Editing a minibinder against a Nanoarchaeota nucleotidyltransferase domain

The surface covered by this binder combined a hydrophobic patch on a helix, a neighboring stretch of strands and loops rich in aspartate, and a helical edge bearing both positive and negative charges. It belongs to a polymerase beta nucleotidyltransferase domain-containing protein from Nanoarchaeota.

Target sequence: MEMDRRAIEIARKIKENLEKKGIKIEKIILFGSRAKENYKKESDYDFIIVSKDFKDIPIFRRMEMVLDIKEDIDVICLTPEEFEREKNFLGSIVSYALKEGIEIKL

Starting binder, 66 residues: NEEDERRARMERFLRMGFRNFRRAIEQHGADAAELRAELLEIARERFSEATAREIEPRLDEFLRSL

Folding the sequences together gives this model.
């Protein structure tokens, strides 16, 4: 299976951007159409980003941290506790991402 | 140009915001009023008061659709 090289580049930009803000990424998962190789060229890159440093940061403030990235991305930023809880919730985006997604090792 | 880029960033902000809003409400029973206030505050800070006013009816329509 060939990973989209642009997905890796974008993930690296996300990591750099978040690290400048004090957020160390523990896990990043590409999901959605880009993870399934049946995507349109205009499709967003969907990521789940996991970091314990998101603790006590409101959901939309987490999302704000990647707003400067130019590429068309859509992110869900979770703490490890939130990630574990949501992966057990039937029909959640996290549970679907674990089935169909690709963890990107940076 | 700079105005087009700002508009694009605002639209990406809303798209991500609505997805995360739905997830938080449907899967965690989050307080919709609190989330609404947070999203509008960020819109004012990152864009402008005028942009936040433009977004408010779109956000309220989204919330009615849940």
């Amino acid at each position: 299976m060939e990973m989209d090289r642009r997905a890796i580049e974008i993930a690296r930009k996300i990591k750099e951007n978040l690290e400048k803000k004090g957020i160390k990424i523990e896990k990043i998962i590409l999901f959605g159409s880009r993870a399934k190789e049946n995507y349109k060229k205009e499709s967003d890159y969907d990521f789940i980003i996991v970091s314990k440093d998101f603790k006590d940061i409101p959901i939309f403030r987490r999302m704000e941290m990647v707003l400067d990235i130019k590429e068309d991305i859509d992110v869900i930023c979770l703490t490890p506790e939130e990630f574990e809880r949501e992966k057990n919730f039937l029909g959640s985006i996290v549970s679907y991402a674990l089935k169909e997604g690709i963890e990107i090792k940076l | 140009n700079e105005e087009d880029e700002r508009r694009a960033r605002m639209e990406r902000f809303l798209r991500m915001g609505f997805r995360n809003f739905r997830r938080a409400i449907e899967q965690h029973g989050a307080d919709a009023a609190e989330l609404r206030a947070e999203l509008l505050e960020i819109a004012r800070e990152r864009f402008s008061e005028a942009t936040a006013r433009e977004i408010e009816p779109r956000l309220d329509e989204f919330l009615r659709s849940l």

The binder's first helix ran from target L67 across D72 and D74 to R85 and E86, presenting arginines to the acidic residues. Its second helix lay against target F60, R61 and E64. Every structure and effect here was computed by modelling the interface, and none was measured. Each design was compared with the reference, the best design up to that point, which at first was the starting binder.

1. E41Q left predicted affinity about the same. On the second helix, binder E41 had formed a salt bridge with target R61, which the neutral glutamine only grazed. That bridge seemed dispensable, perhaps because binder E45 also paired with R61. The edit was not kept.

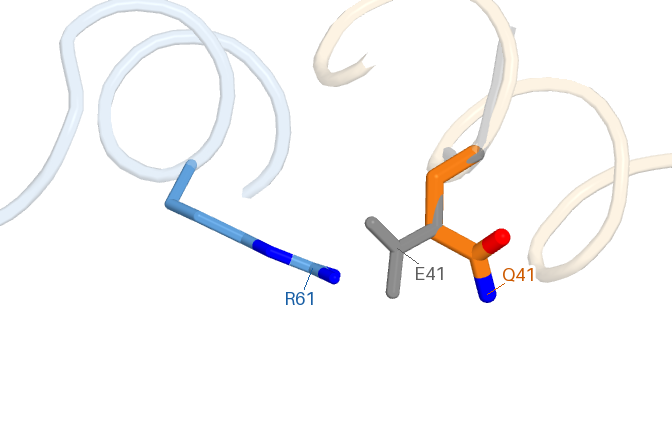
E41Q is shown near target R61, with the old side chain in gray, the new one in orange and target residues in blue. Each close-up shows one of several predicted models, with close polar atoms joined by dashes; the discussion ignores those that don't recur across predictions.

2. L39F was computed to be neutral and was set aside. Leucine and phenylalanine both rested against target F60 from the second helix, suggesting room for a larger hydrophobic group but no added benefit from an aromatic ring.

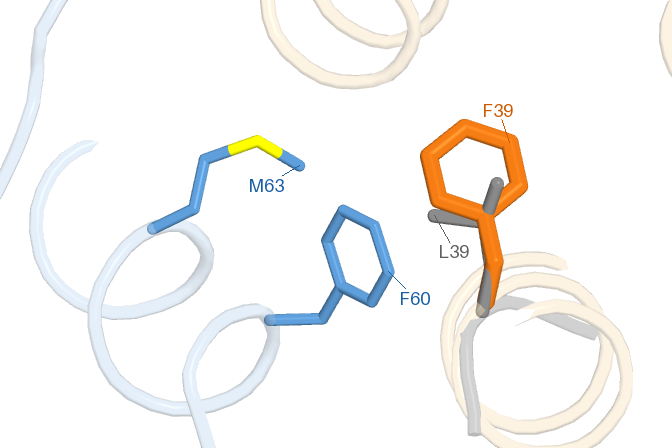
L39F is shown with target F60 and M63.

3. With R12K, the design was predicted to bind about as tightly as the reference, which stayed in place. The first-helix arginine had formed a salt bridge with target D72, whereas lysine hydrogen bonded to the backbone of target I69. Either long, positive side chain apparently could find a partner in this acidic loop.

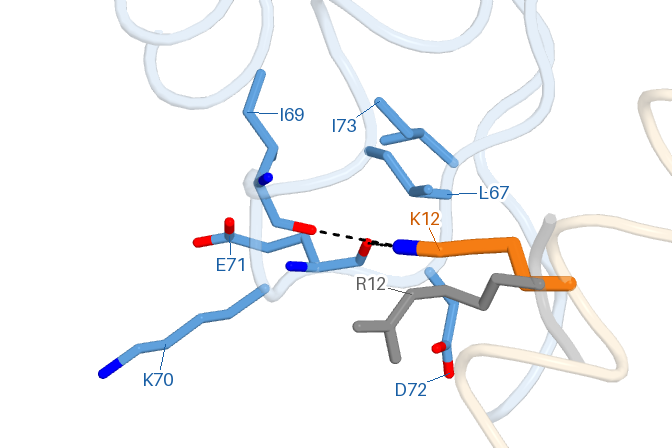
R12K appears beside target L67 and I69 through I73.

4. F13Y was expected to have little effect on affinity. Tyrosine lay against target M63 and L67 just as phenylalanine had, and its hydroxyl added no hydrogen bond to the target. The first helix kept F13.

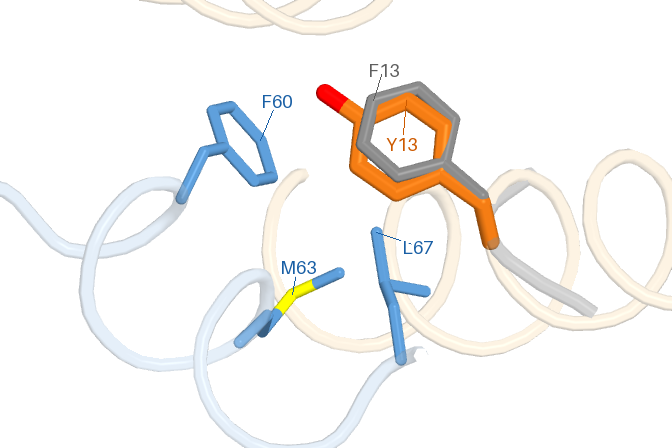
Target F60, M63 and L67 are drawn around F13Y.

5. H28Y was predicted to bind more tightly. Late in the first helix, histidine had touched and hydrogen bonded to target R85 and E86. Tyrosine stayed against both but bonded only to E86. Elsewhere, binder R12 gained a hydrogen bond to the target I69 backbone, binder R19 reached target F31, and binder Q27 gained a backbone hydrogen bond with target R85 while leaving S92. The larger ring may have seated the whole helix better. This design became the reference.

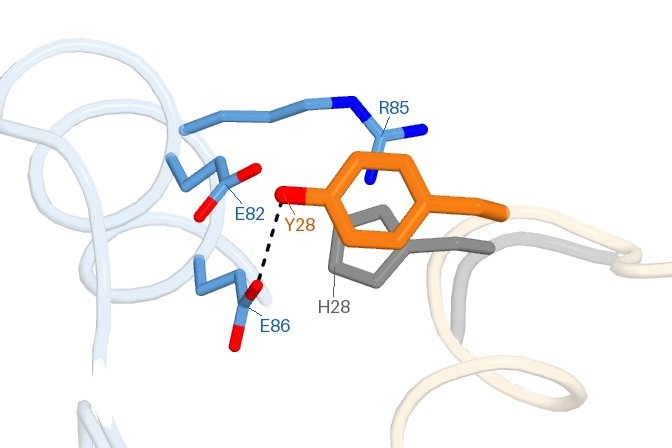
H28Y is shown with target E82, R85 and E86.

6. Predicted affinity decreased with Q27R, which was dropped. Glutamine had contacted target E86 and F89 and made a backbone hydrogen bond with R85. Arginine retained only the E86 contact, and binder R19 came away from target I76. A long, charged side chain probably fitted poorly beside target F89 and the positive R85.

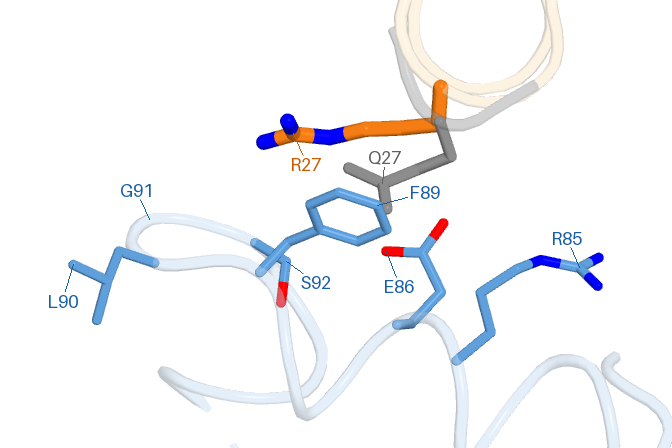
Q27R appears with target R85, E86, F89 and S92.

7. N20E made no appreciable difference to predicted affinity and was not kept. In the first helix, asparagine had touched target I59 and hydrogen bonded to the V75 backbone, while glutamate lay against target F60 and I76. Binder R15 gained contact with target D74 as binder R19 lost target F31, so gains and losses may have balanced.

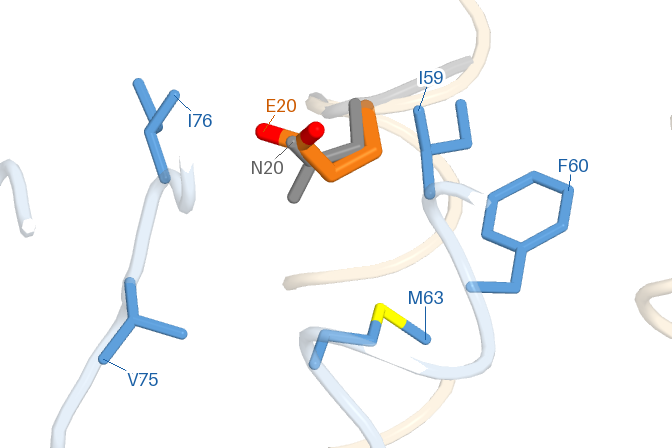
N20E is drawn among target I59, F60, M63, V75 and I76.

8. L39G was computed to be strongly unfavorable. Without a side chain, glycine gave up nearly all of leucine's contact with target F60, and it probably also destabilized the second helix. Farther away, a hydrogen bond to target R85 shifted from binder Q27 to Y28. Leucine stayed.

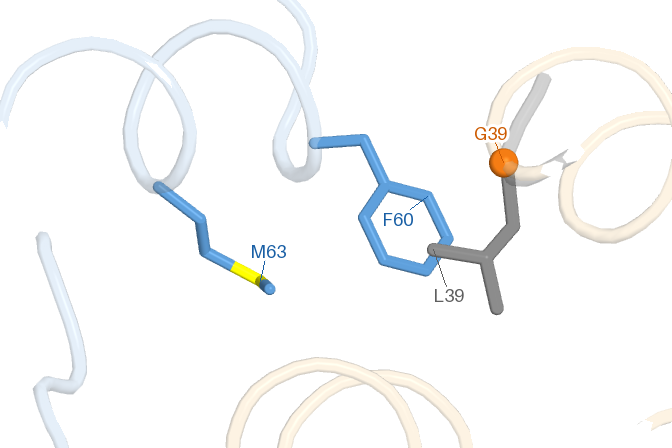
L39G is shown near target F60 and M63.

9. The F13M design was expected to be a weaker binder and was discarded. Methionine still reached target L67 but lost M63, and binder R19 lost target F31. A broad, rigid ring, whether phenylalanine or tyrosine, seemed to span this hydrophobic patch better than a flexible chain.

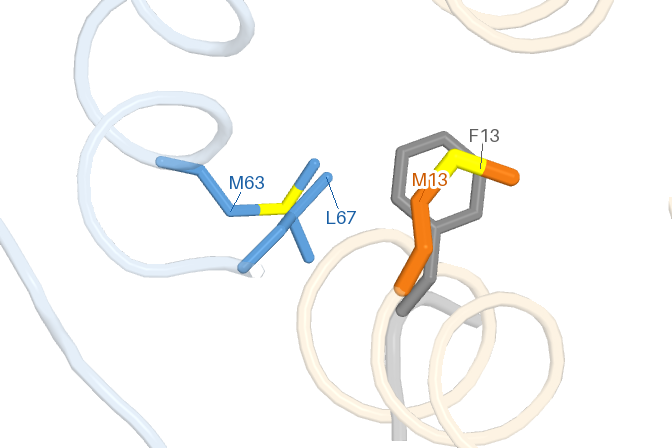
F13M appears with target F60, M63 and L67.

10. N20D was expected to enhance affinity. Aspartate kept the contact with target I59 and added F60, but gave up the hydrogen bond to the V75 backbone. Binder R15 gained a salt bridge with target D72 and packing against D74, while binder R19 lost packing against target F31 and D74. These contacts did not fully explain the gain, since a carboxylate is an unlikely partner for hydrophobic residues. Glutamate had been neutral, so length probably mattered as well as charge. N20D joined H28Y in the reference.

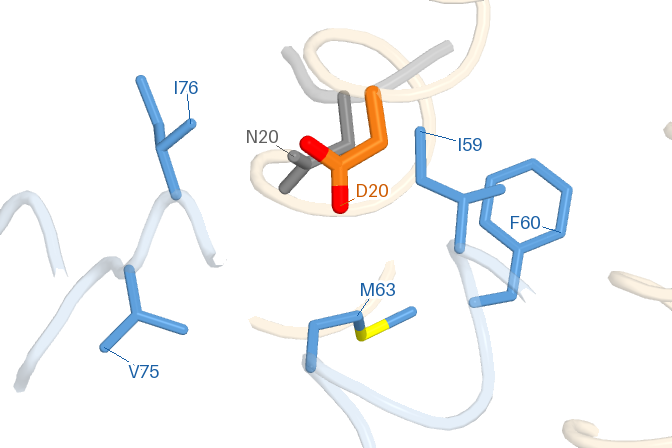
Target I59, F60, M63, V75 and I76 are drawn around N20D.

11. L39N was predicted to bind far more weakly and was rejected. Asparagine still touched target F60, although binder Q27 lost its backbone hydrogen bond with target R85. Together with the glycine and phenylalanine results, this suggested that contact alone was insufficient and that the position needed hydrophobic bulk.

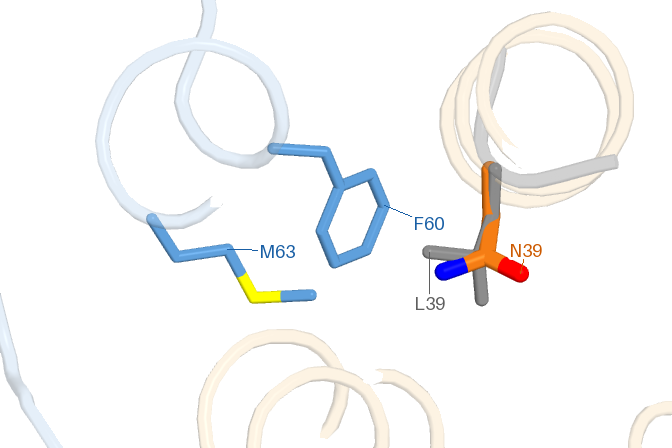
L39N is shown beside target F60 and M63.

12. R19Q was computed to be roughly neutral. Glutamine preserved the first helix's contacts with target I76 and I93 but lost the salt bridges to D46 and D74, and binder R12 stopped packing against target D72. The bridges may have barely repaid the cost of taking their charges out of water. The reference kept R19.

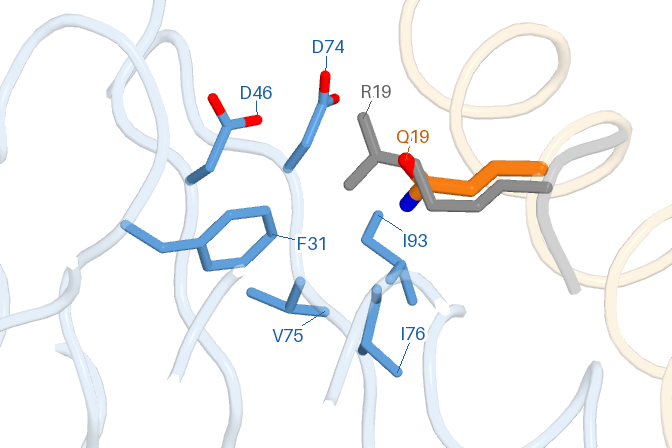
R19Q appears with target D46, D74, I76 and I93.

13. Predicted affinity decreased sharply with R12Y. Arginine had formed a salt bridge with target D72, touched I73 and hydrogen bonded to the I69 backbone. Tyrosine instead lay against target L67, E71 and I73 and bonded to the I73 backbone. Binder R15 also lost its bridge to target D72, and binder Q27 lost target E86. The new contacts apparently could not replace a positive charge at this loop, and the edit was dropped.

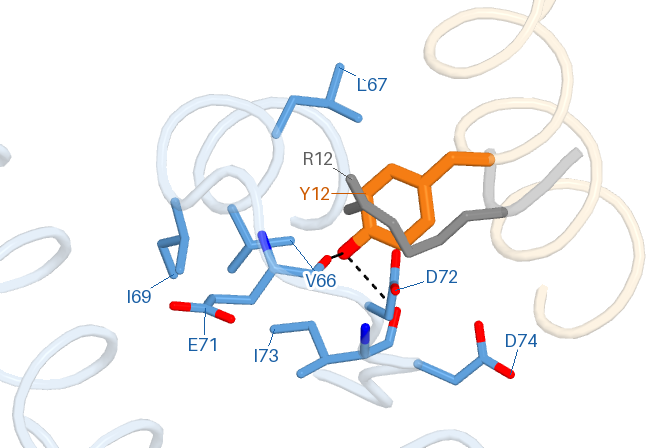
R12Y is drawn with target L67, I69, E71, D72 and I73.

14. Y28H, a return to the starting residue, was expected to reduce affinity. Histidine added a contact with target E82 and a hydrogen bond to R85, yet binder R12 lost packing against target D72, binder R15 lost its bridge to that residue, and binder Q27 lost its backbone bond with target R85. Tyrosine, which stayed, again seemed to help through contacts elsewhere along the helix.

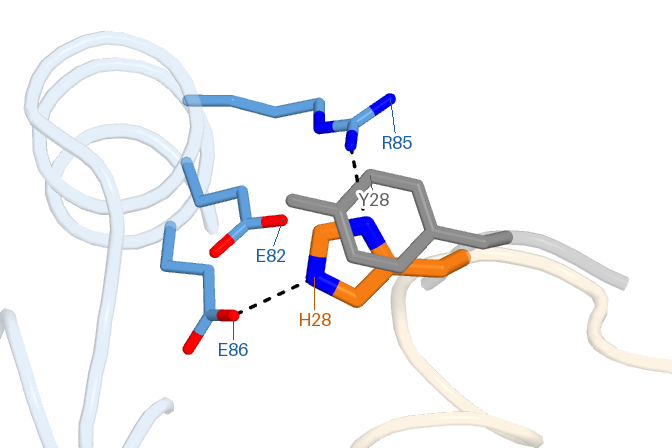
Y28H appears beside target E82, R85 and E86.

15. With Q27I, predicted affinity held steady, and so did the reference. Isoleucine reproduced glutamine's contacts with target E86 and F89 and the backbone hydrogen bond with R85. Given the arginine result, preserving this fit appeared to matter more than having an amide.

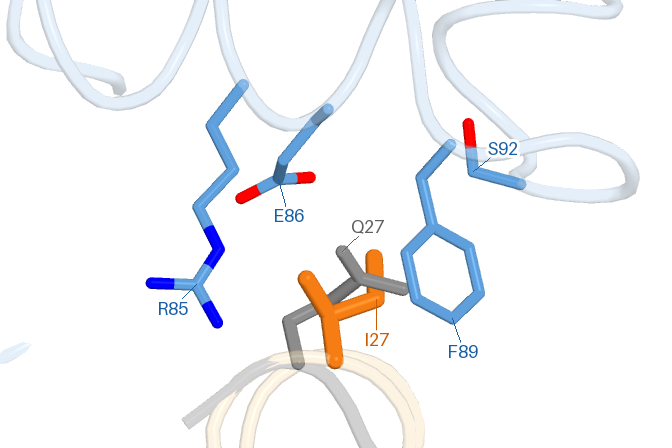
Q27I is shown with target R85, E86, F89 and S92.

16. R9K was computed to be favorable. Early in the first helix, arginine had only brushed target L67, whereas lysine settled against it and formed a salt bridge with target D68. The charge was unchanged, so the slimmer side chain probably fitted better. This edit was carried into the reference.

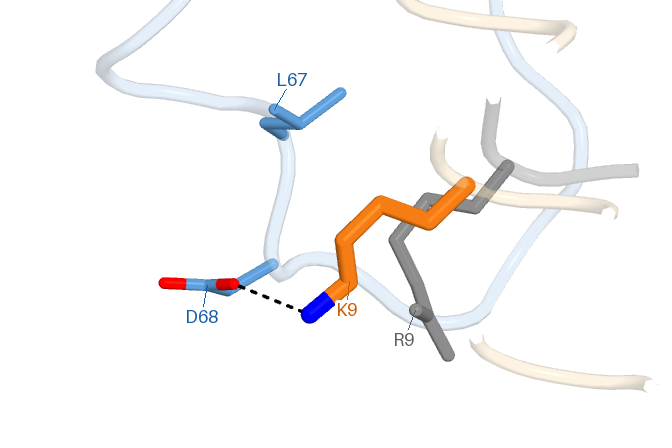
R9K is drawn near target L67 and D68.

17. The R15M design was expected to be a much weaker binder. From the first helix, arginine had formed salt bridges with target D44, D72 and D74, while methionine found no lasting partner. Binder K9 also lost target L67 and D68, and binder R12 lost its hydrogen bond to the target L67 backbone. The charge facing this aspartate cluster probably anchored the nearby helical turns, and R15 was retained.

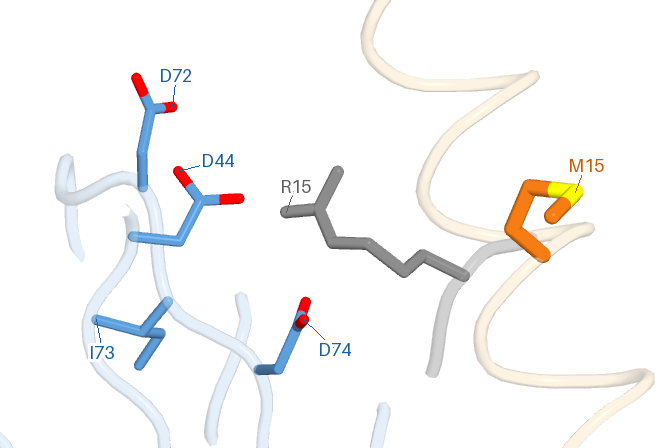
R15M appears with target D44, D72, I73 and D74.

18. I42V was predicted to bind about as well as the reference and was not adopted. On the second helix, the shorter valine kept target R61 and E64 but no longer reached F60. Binder R46 lost its salt bridge with target E64, while binder E45 no longer sat close to that like charge, which may have offset the losses.

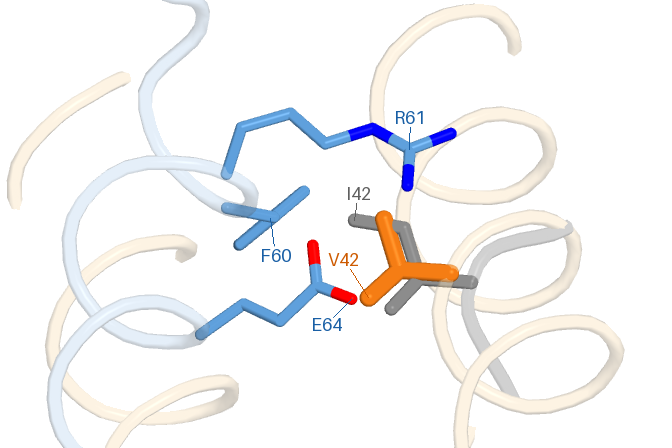
I42V is shown with target F60, R61 and E64.

19. R12N was expected to reduce affinity greatly and was rejected. In this reference, arginine lay against target D72 and hydrogen bonded to the L67 backbone, but asparagine made no persistent contact. Binder K9 lost target L67 and D68, and binder R19 lost its bridge to target D46. With lysine tolerated and tyrosine not, the position seemed to need a long, positive side chain.

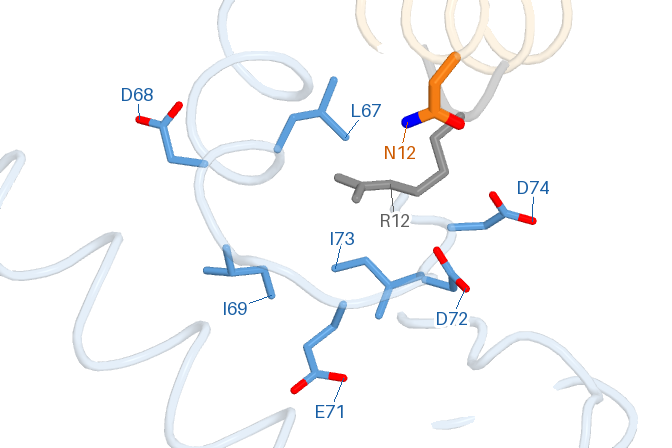
R12N is drawn with target L67, D68, I69 and D72.

The best design overall was design 16, carrying R9K+N20D+H28Y. It was predicted to bind far more tightly than the starting binder, and its interface was modelled with confidence.

Final sequence: NEEDERRAKMERFLRMGFRDFRRAIEQYGADAAELRAELLEIARERFSEATAREIEPRLDEFLRSL

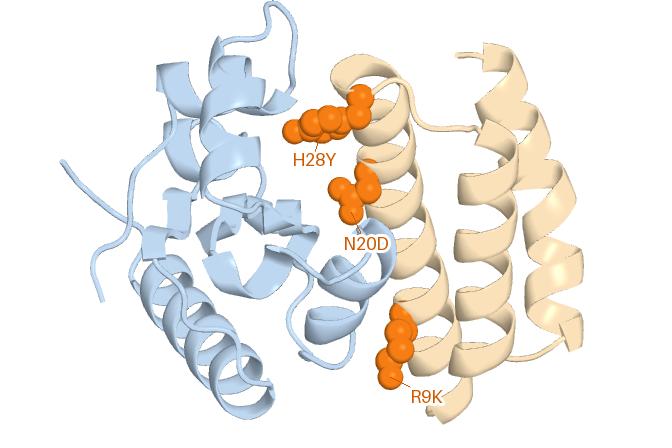
The final complex is shown with the target in pale blue, the binder in pale orange and the side chains of R9K+N20D+H28Y as orange spheres.

Against this target, the predictions favored a first helix that presented positive charge to the acidic loops and strand: lysine at binder position 9, arginine or lysine at 12, and arginine at 15. The hydrophobic patch called for an aromatic ring at binder position 13, against target M63 and L67, and leucine or phenylalanine at 39, against target F60. Aspartate at binder position 20 and tyrosine at 28 were also preferred, possibly for how they seated the helix. Binder positions 19, 41 and 42 each tolerated the substitution tried, and 27 accepted isoleucine. The predictions argued against arginine at 27 and methionine at 13, and most strongly against removing the charge at 12 or 15 or placing a tiny or polar residue at 39.